The binder covers a mostly helical surface of its target, an HTH-like domain-containing protein, where leucine, isoleucine, valine and methionine side chains lie among threonines, lysines and a loop tyrosine. Every structure and binding verdict here comes from computation, with nothing measured in the laboratory.

The target sequence is: MQAISKTRKFEVIFEMLEKGYTVTLLCTIAGITRSGYYKWIKRHLVPSEKQLEDTKIKKKILECHKKLRGIYGYRRVQVWLKVTYNLHLNHKRIQRLMNELGIKAVIRKKRPYYGKKRHM

The starting design, a 92-residue minibinder, is: SKKQEKYAKEFLKKLDKEMKKFFKKVKAGKDIMKEYKKLKKKYLKLVKDFEKKYGKDLDDDFYENFFSEEGFINILIYLLVRHAAEEEAANQ

Computed backbone of the complex, before any changes:
Amino acid sequence: MQAISKTRKFEVIFEMLEKGYTVTLLCTIAGITRSGYYKWIKRHLVPSEKQLEDTKIKKKILECHKKLRGIYGYRRVQVWLKVTYNLHLNHKRIQRLMNELGIKAVIRKKRPYYGKKRHM
Amino acid sequence: SKKQEKYAKEFLKKLDKEMKKFFKKVKAGKDIMKEYKKLKKKYLKLVKDFEKKYGKDLDDDFYENFFSEEGFINILIYLLVRHAAEEEAANQ
């Protein structure tokens, strides 16, 4: 009855490497590829510089959204970031990050987001 | 149930014995994939023997947890972690 999540399998491999087991042996036992393991390591233990930068930019977009009560679309967010932080970002990157945050300009809608967090 | 738990302990004990032979051979420098294939062959024979002996008493959870490909992988990971812990305790 004990299903082991994909993430937990990778964590076990990481721990066993410190105990002297080889990557080849551990991946064989866990039924995963070596490339899959190395991709997981790259994503979860050493985030890319782009991912770190995106995280910092998201915090600033959230600040903008809170201060201006969500009135602005991506073009005004772009201007705000330039003026406030001297950040010069193309609009496609800002749009992508706003979509990942779930932020849209509020001018067209005033009702709150429907979803209850208590999903079960 | 206590019956299923007894069967699980017996299965794990027998597979752990083969797992320890596998680790010993890999530590001695034997080919990992060749030894893994031998280990899996022993597992499949154990599954067949267990099904002959206890099959009508084994519930669906037992089949899912012990007689499936994912179950095999999960058991090997469990035994690996236990083996590592036993090695660490023996060194103290």

Substitutions are all in the binder, and each mutant is built from and compared with the current lead, initially this design.

Would valine in place of Phe22 help or hurt the interaction? It is predicted to hurt. Phe22, in helix 1, rests against target Leu25 and Ile29, whereas the mutant cannot be placed reliably. Valine may be too short to reach this hydrophobic patch.

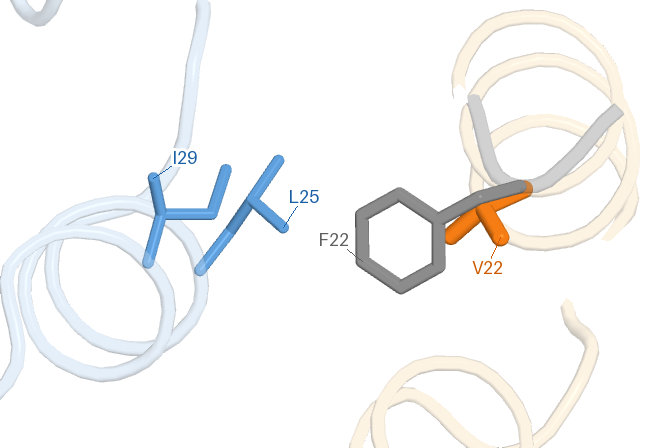
Valine (orange) in place of Phe22 (gray), with target Leu25 and Ile29 (blue). Only one of the repeated predictions is pictured each time, with dashes for its possible hydrogen bonds; the description keeps to bonds found in a majority of the models.

Does glutamate in place of Ile32 favour or disfavour binding? It favours predicted binding, and this mutant becomes the current lead. Ile32, in helix 2, touches target Thr24, Leu25 and Thr28. Glutamate keeps Leu25 and hydrogen-bonds to the side chain and backbone of target Thr22, plausibly anchoring that loop. Elsewhere, binder Met33 gains target Thr28, binder Tyr36 and Leu76 take over target Ile29 from Phe22 and Phe23, and binder Asn65 loses its hydrogen bond to target Met1.

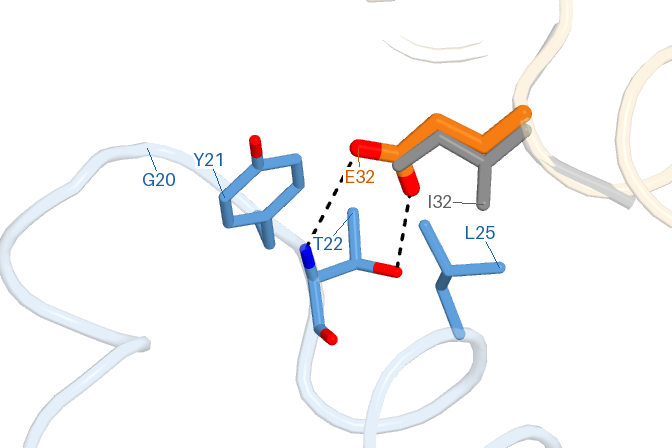
Glutamate in place of Ile32, with target Tyr21, Thr22 and Leu25.

What does tyrosine in place of Glu32 do to affinity? Predicted affinity falls sharply. No dependable binding geometry emerges, perhaps because the bulky ring cannot reproduce glutamate's hydrogen bonds to target Thr22.

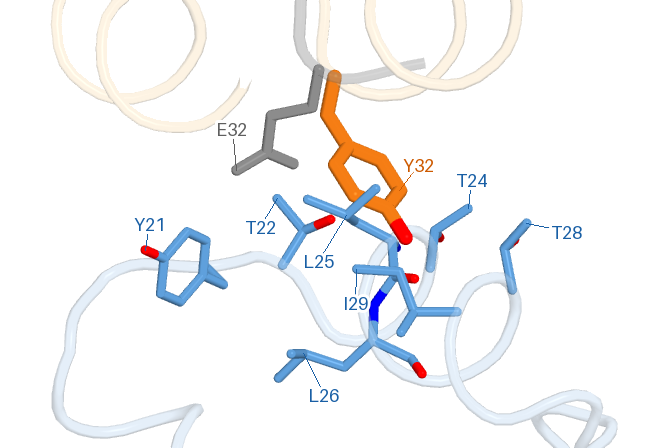
Tyrosine in place of Glu32, with target Thr22, Thr24 and Leu25.

With glutamate in place of Phe22, how well does the binder bind? Far less well, the prediction says. Phe22 covers target Leu25 in the current lead, but the mutant's position is uncertain. A carboxylate probably pays heavily to shed water beside leucine.

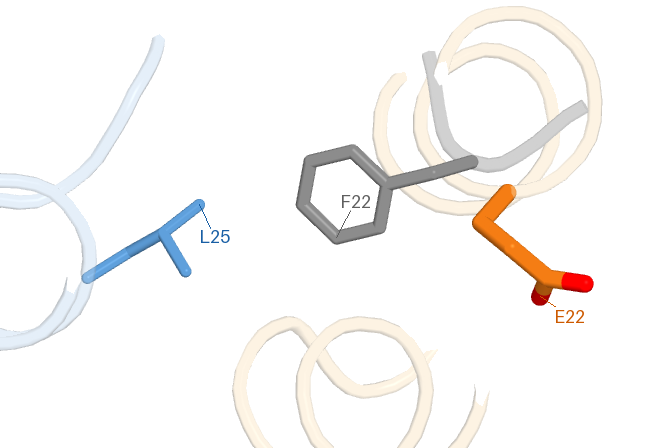
Glutamate in place of Phe22, with target Leu25.

Would phenylalanine in place of Glu70 help or hurt? It is expected to hurt badly. Glu70, in helix 4, forms a salt bridge with target Lys9. An uncharged ring cannot do so, which may explain why no convincing complex results.

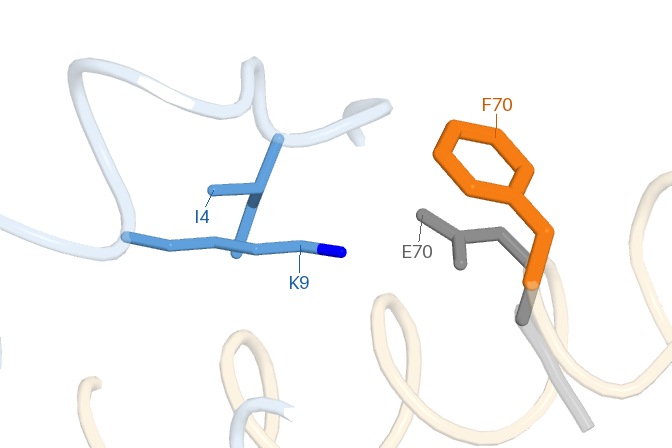
Phenylalanine in place of Glu70, with target Ile4 and Lys9.

Do asparagine in place of Val26 and isoleucine in place of Glu88 together favour or disfavour binding? They strongly disfavour modelled binding. Val26 (helix 1) touches target Tyr21, and Glu88 (helix 4) pairs with target Lys19; the mutant's contacts are unclear. Losing the nonpolar contact, the salt bridge or both could be responsible.

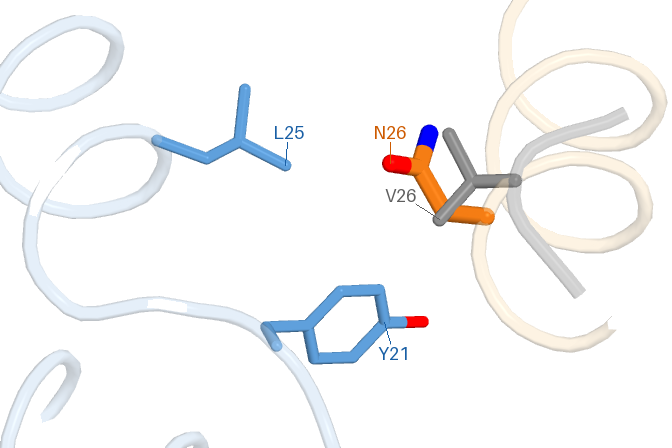
Asparagine in place of Val26, with target Tyr21 and Leu25.

How does glycine in place of Val81 affect affinity? Computed affinity drops steeply. Val81 meets target Val12, while the mutant has no well-defined placement. Glycine removes that side chain and may also loosen helix 4.

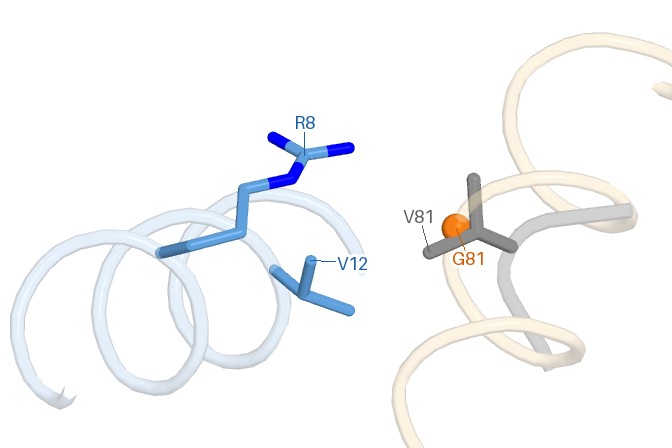
Glycine in place of Val81, with target Arg8 and Val12.

How well does the binder bind with histidine in place of Tyr36 and glutamate in place of Ile77? Much less well, by prediction. Tyr36 (helix 2) lies on target Thr28 and Ile29, and Ile77 (helix 4) nestles among target Ile4, Lys9, Val12 and Ala30. The mutant gives no trustworthy complex. Burying a charge at 77 is a plausible cause, but the two effects cannot be separated.

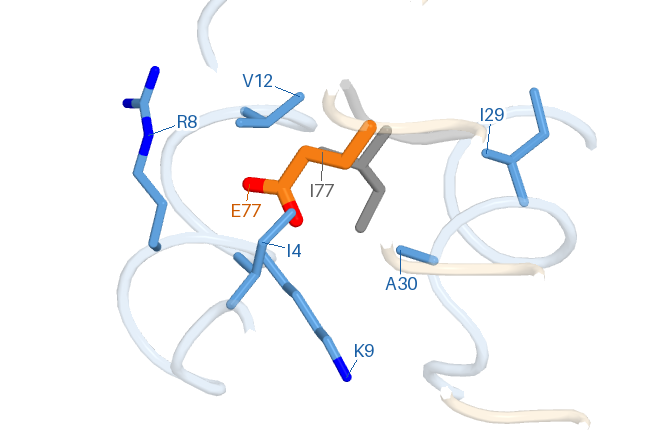
Glutamate in place of Ile77, with target Ile4, Lys9, Val12 and Ala30.

Would leucine in place of Tyr36 help or hurt? It hurts the predicted interaction greatly, leaving the arrangement in doubt. Covering target Thr28 and Ile29 may take tyrosine's reach and broad ring, beyond simple hydrophobicity.

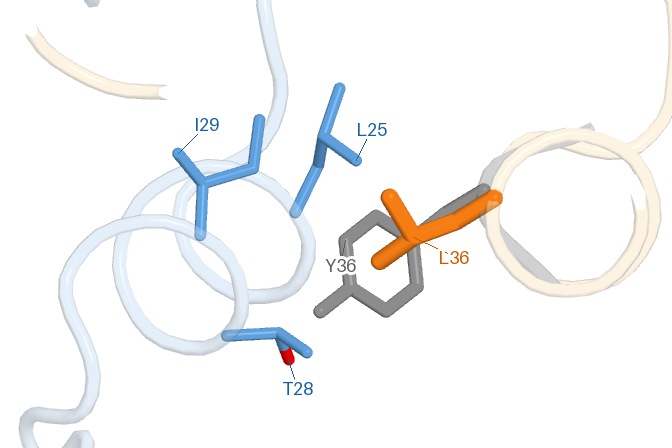
Leucine in place of Tyr36, with target Leu25, Thr28 and Ile29.

Is binding favoured or disfavoured by isoleucine in place of Phe23? It is predicted to be favoured, and the substitution is carried forward. Phe23, in helix 1, leans on target Tyr21, which isoleucine only grazes, while binder Phe22 regains target Ile29. The smaller residue may let its neighbours settle, though its own contacts do not explain the gain.

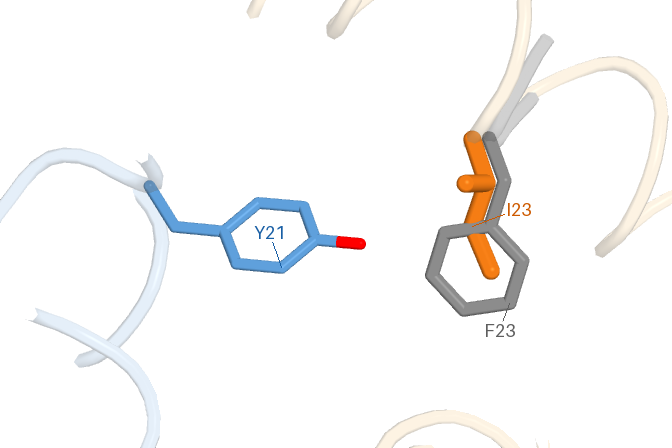
Isoleucine in place of Phe23, with target Tyr21.

What is the effect on affinity of methionine in place of Leu12? None is discernible in the prediction, so Leu12 stays. Both side chains reach from helix 1 to target Met1, and their similar size and hydrophobicity seem to make them interchangeable.

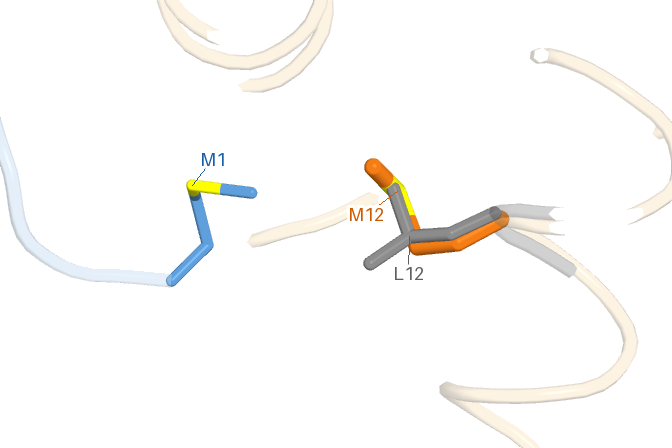
Methionine in place of Leu12, with target Met1.

With glutamate in place of Val26 and aspartate in place of Ile73, how does binding fare? It is computed to be far weaker, without a credible bound arrangement. Val26 touches target Tyr21, and Ile73, in helix 4, touches target Ala30. Either site might resist a negative charge.

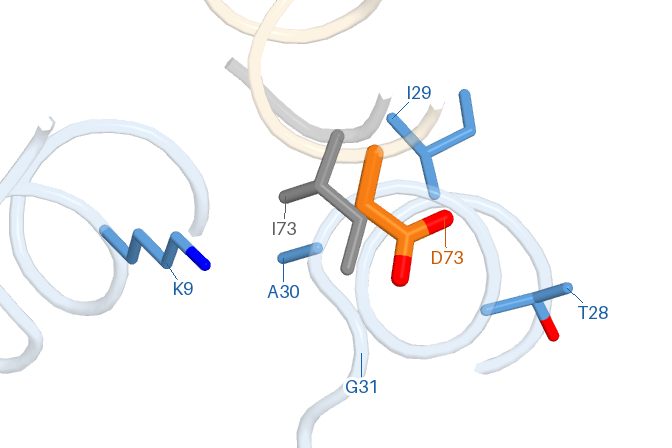
Aspartate in place of Ile73, with target Lys9, Ile29 and Ala30.

Would methionine in place of Glu32, with valine in place of Ile73, help or hurt? The pair is predicted to hurt severely, and its contacts cannot be assigned. Methionine cannot match glutamate's hydrogen bonding to target Thr22, and valine offers target Ala30 less surface. The former fits the tyrosine result, but neither substitution is tested alone.

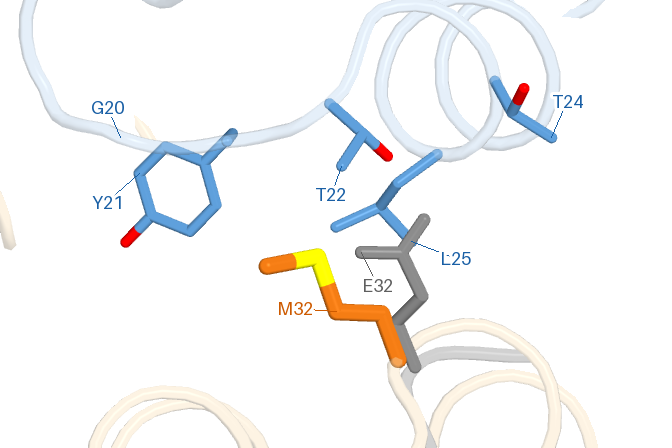
Methionine in place of Glu32, with target Thr22 and Leu25.

Does methionine in place of Ile77 favour or disfavour binding? It does neither in the model, and Ile77 stays. Methionine keeps target Lys9, Val12 and Ala30 but loses Ile4. Binder Asn74 may compensate by touching target Ala3 and hydrogen-bonding to the Ile4 backbone.

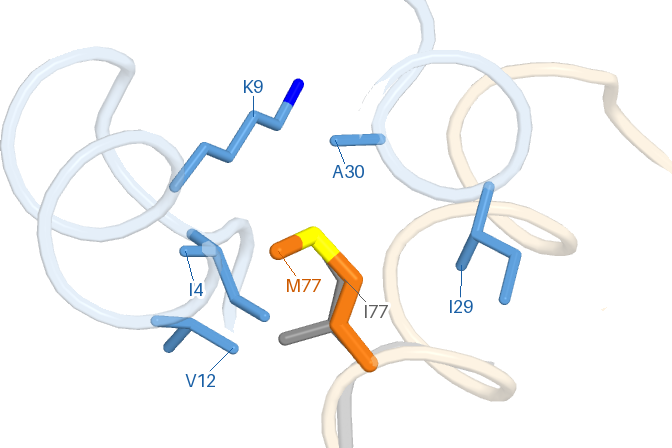
Methionine in place of Ile77, with target Ile4, Lys9, Val12 and Ala30.

How does affinity respond to proline in place of Phe22? Expected affinity decreases greatly, and the binder's location becomes uncertain. Proline removes the ring that covers target Leu25 and Ile29 and, lacking a backbone amide hydrogen, probably distorts helix 1.

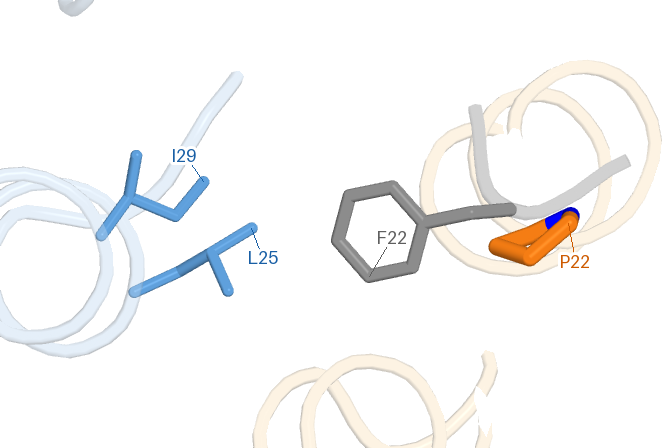
Proline in place of Phe22, with target Leu25 and Ile29.

How well does the binder bind with histidine in place of Leu76? Far less well, as modelled. Leu76, in helix 4, sits against target Ile29. Histidine scarcely reaches that residue, and binder Phe22 loses it too, suggesting that a polar ring suits this greasy spot poorly.

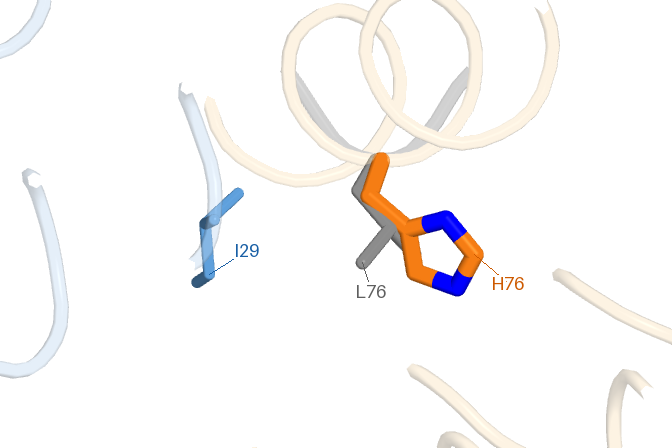
Histidine in place of Leu76, with target Ile29.

Would serine in place of Ile73 and valine in place of Ile77 help or hurt? Together they are predicted to help, giving a new lead. Where Ile73 simply touches target Ala30, serine hydrogen-bonds to target Lys9 and the backbone of Ile29 and Ala30. Valine keeps target Ile4, Val12 and Ala30 but releases Lys9, which gains a hydrogen bond from binder Asn74. This polar network may explain the improvement, though neither substitution can be credited separately.

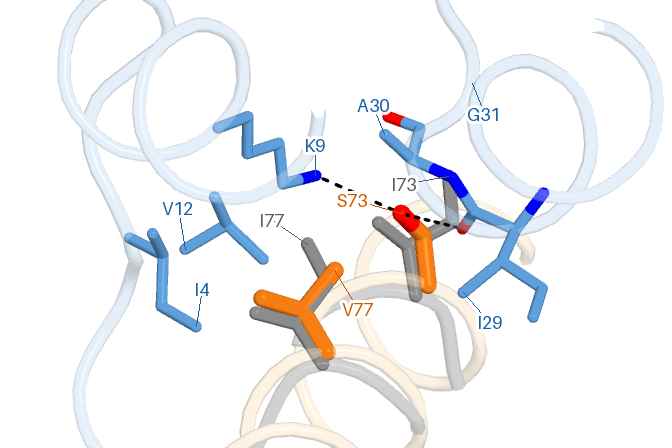
Serine in place of Ile73 and valine in place of Ile77, with target Lys9, Val12, Ile29 and Ala30.

That mutant, carrying Ile23, Glu32, Ser73 and Val77, is the best overall, with a confidently modelled interface and far better predicted binding than the start.

Its sequence is: SKKQEKYAKEFLKKLDKEMKKFIKKVKAGKDEMKEYKKLKKKYLKLVKDFEKKYGKDLDDDFYENFFSEEGFSNILVYLLVRHAAEEEAANQ

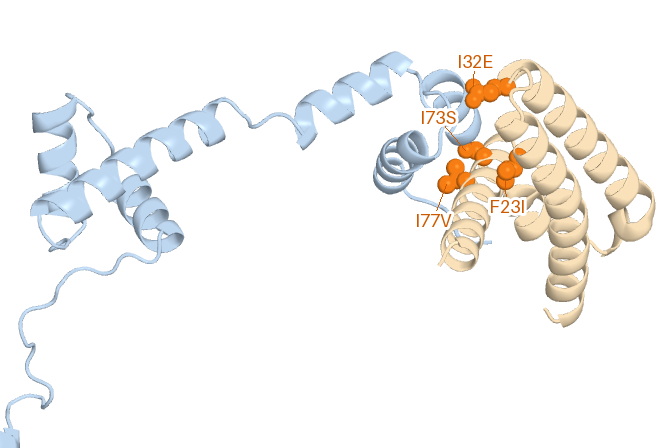
The final complex, with the target pale blue, the binder pale orange and side chains that differ from the start as orange spheres.

The predictions favour hydrophobic cover for target Leu25 and Ile29, supplied by aromatic rings at binder positions 22 and 36 and leucine at 76. Around target Val12 they favour valine at 81 and a nonpolar residue at 77, where shape seems more negotiable. Position 23 does better with isoleucine than phenylalanine, and 12 accepts leucine or methionine.

They also favour polar groups that have specific partners: glutamate at 32 for target Thr22, and serine at 73, tested alongside Val77, for target Lys9 and the nearby backbone. Binder Glu88 keeps its salt bridge to target Lys19, and Val26 its contact with target Tyr21, though neither is varied alone. Binder Glu70 also seems worth keeping, although its salt bridge is absent from the final model. The changes to avoid, on these predictions, are charged or polar groups against the hydrophobic patches, smaller replacements for the rings at 22 and 36, loss of the carboxylate at 32, and glycine or proline within the contacting helices.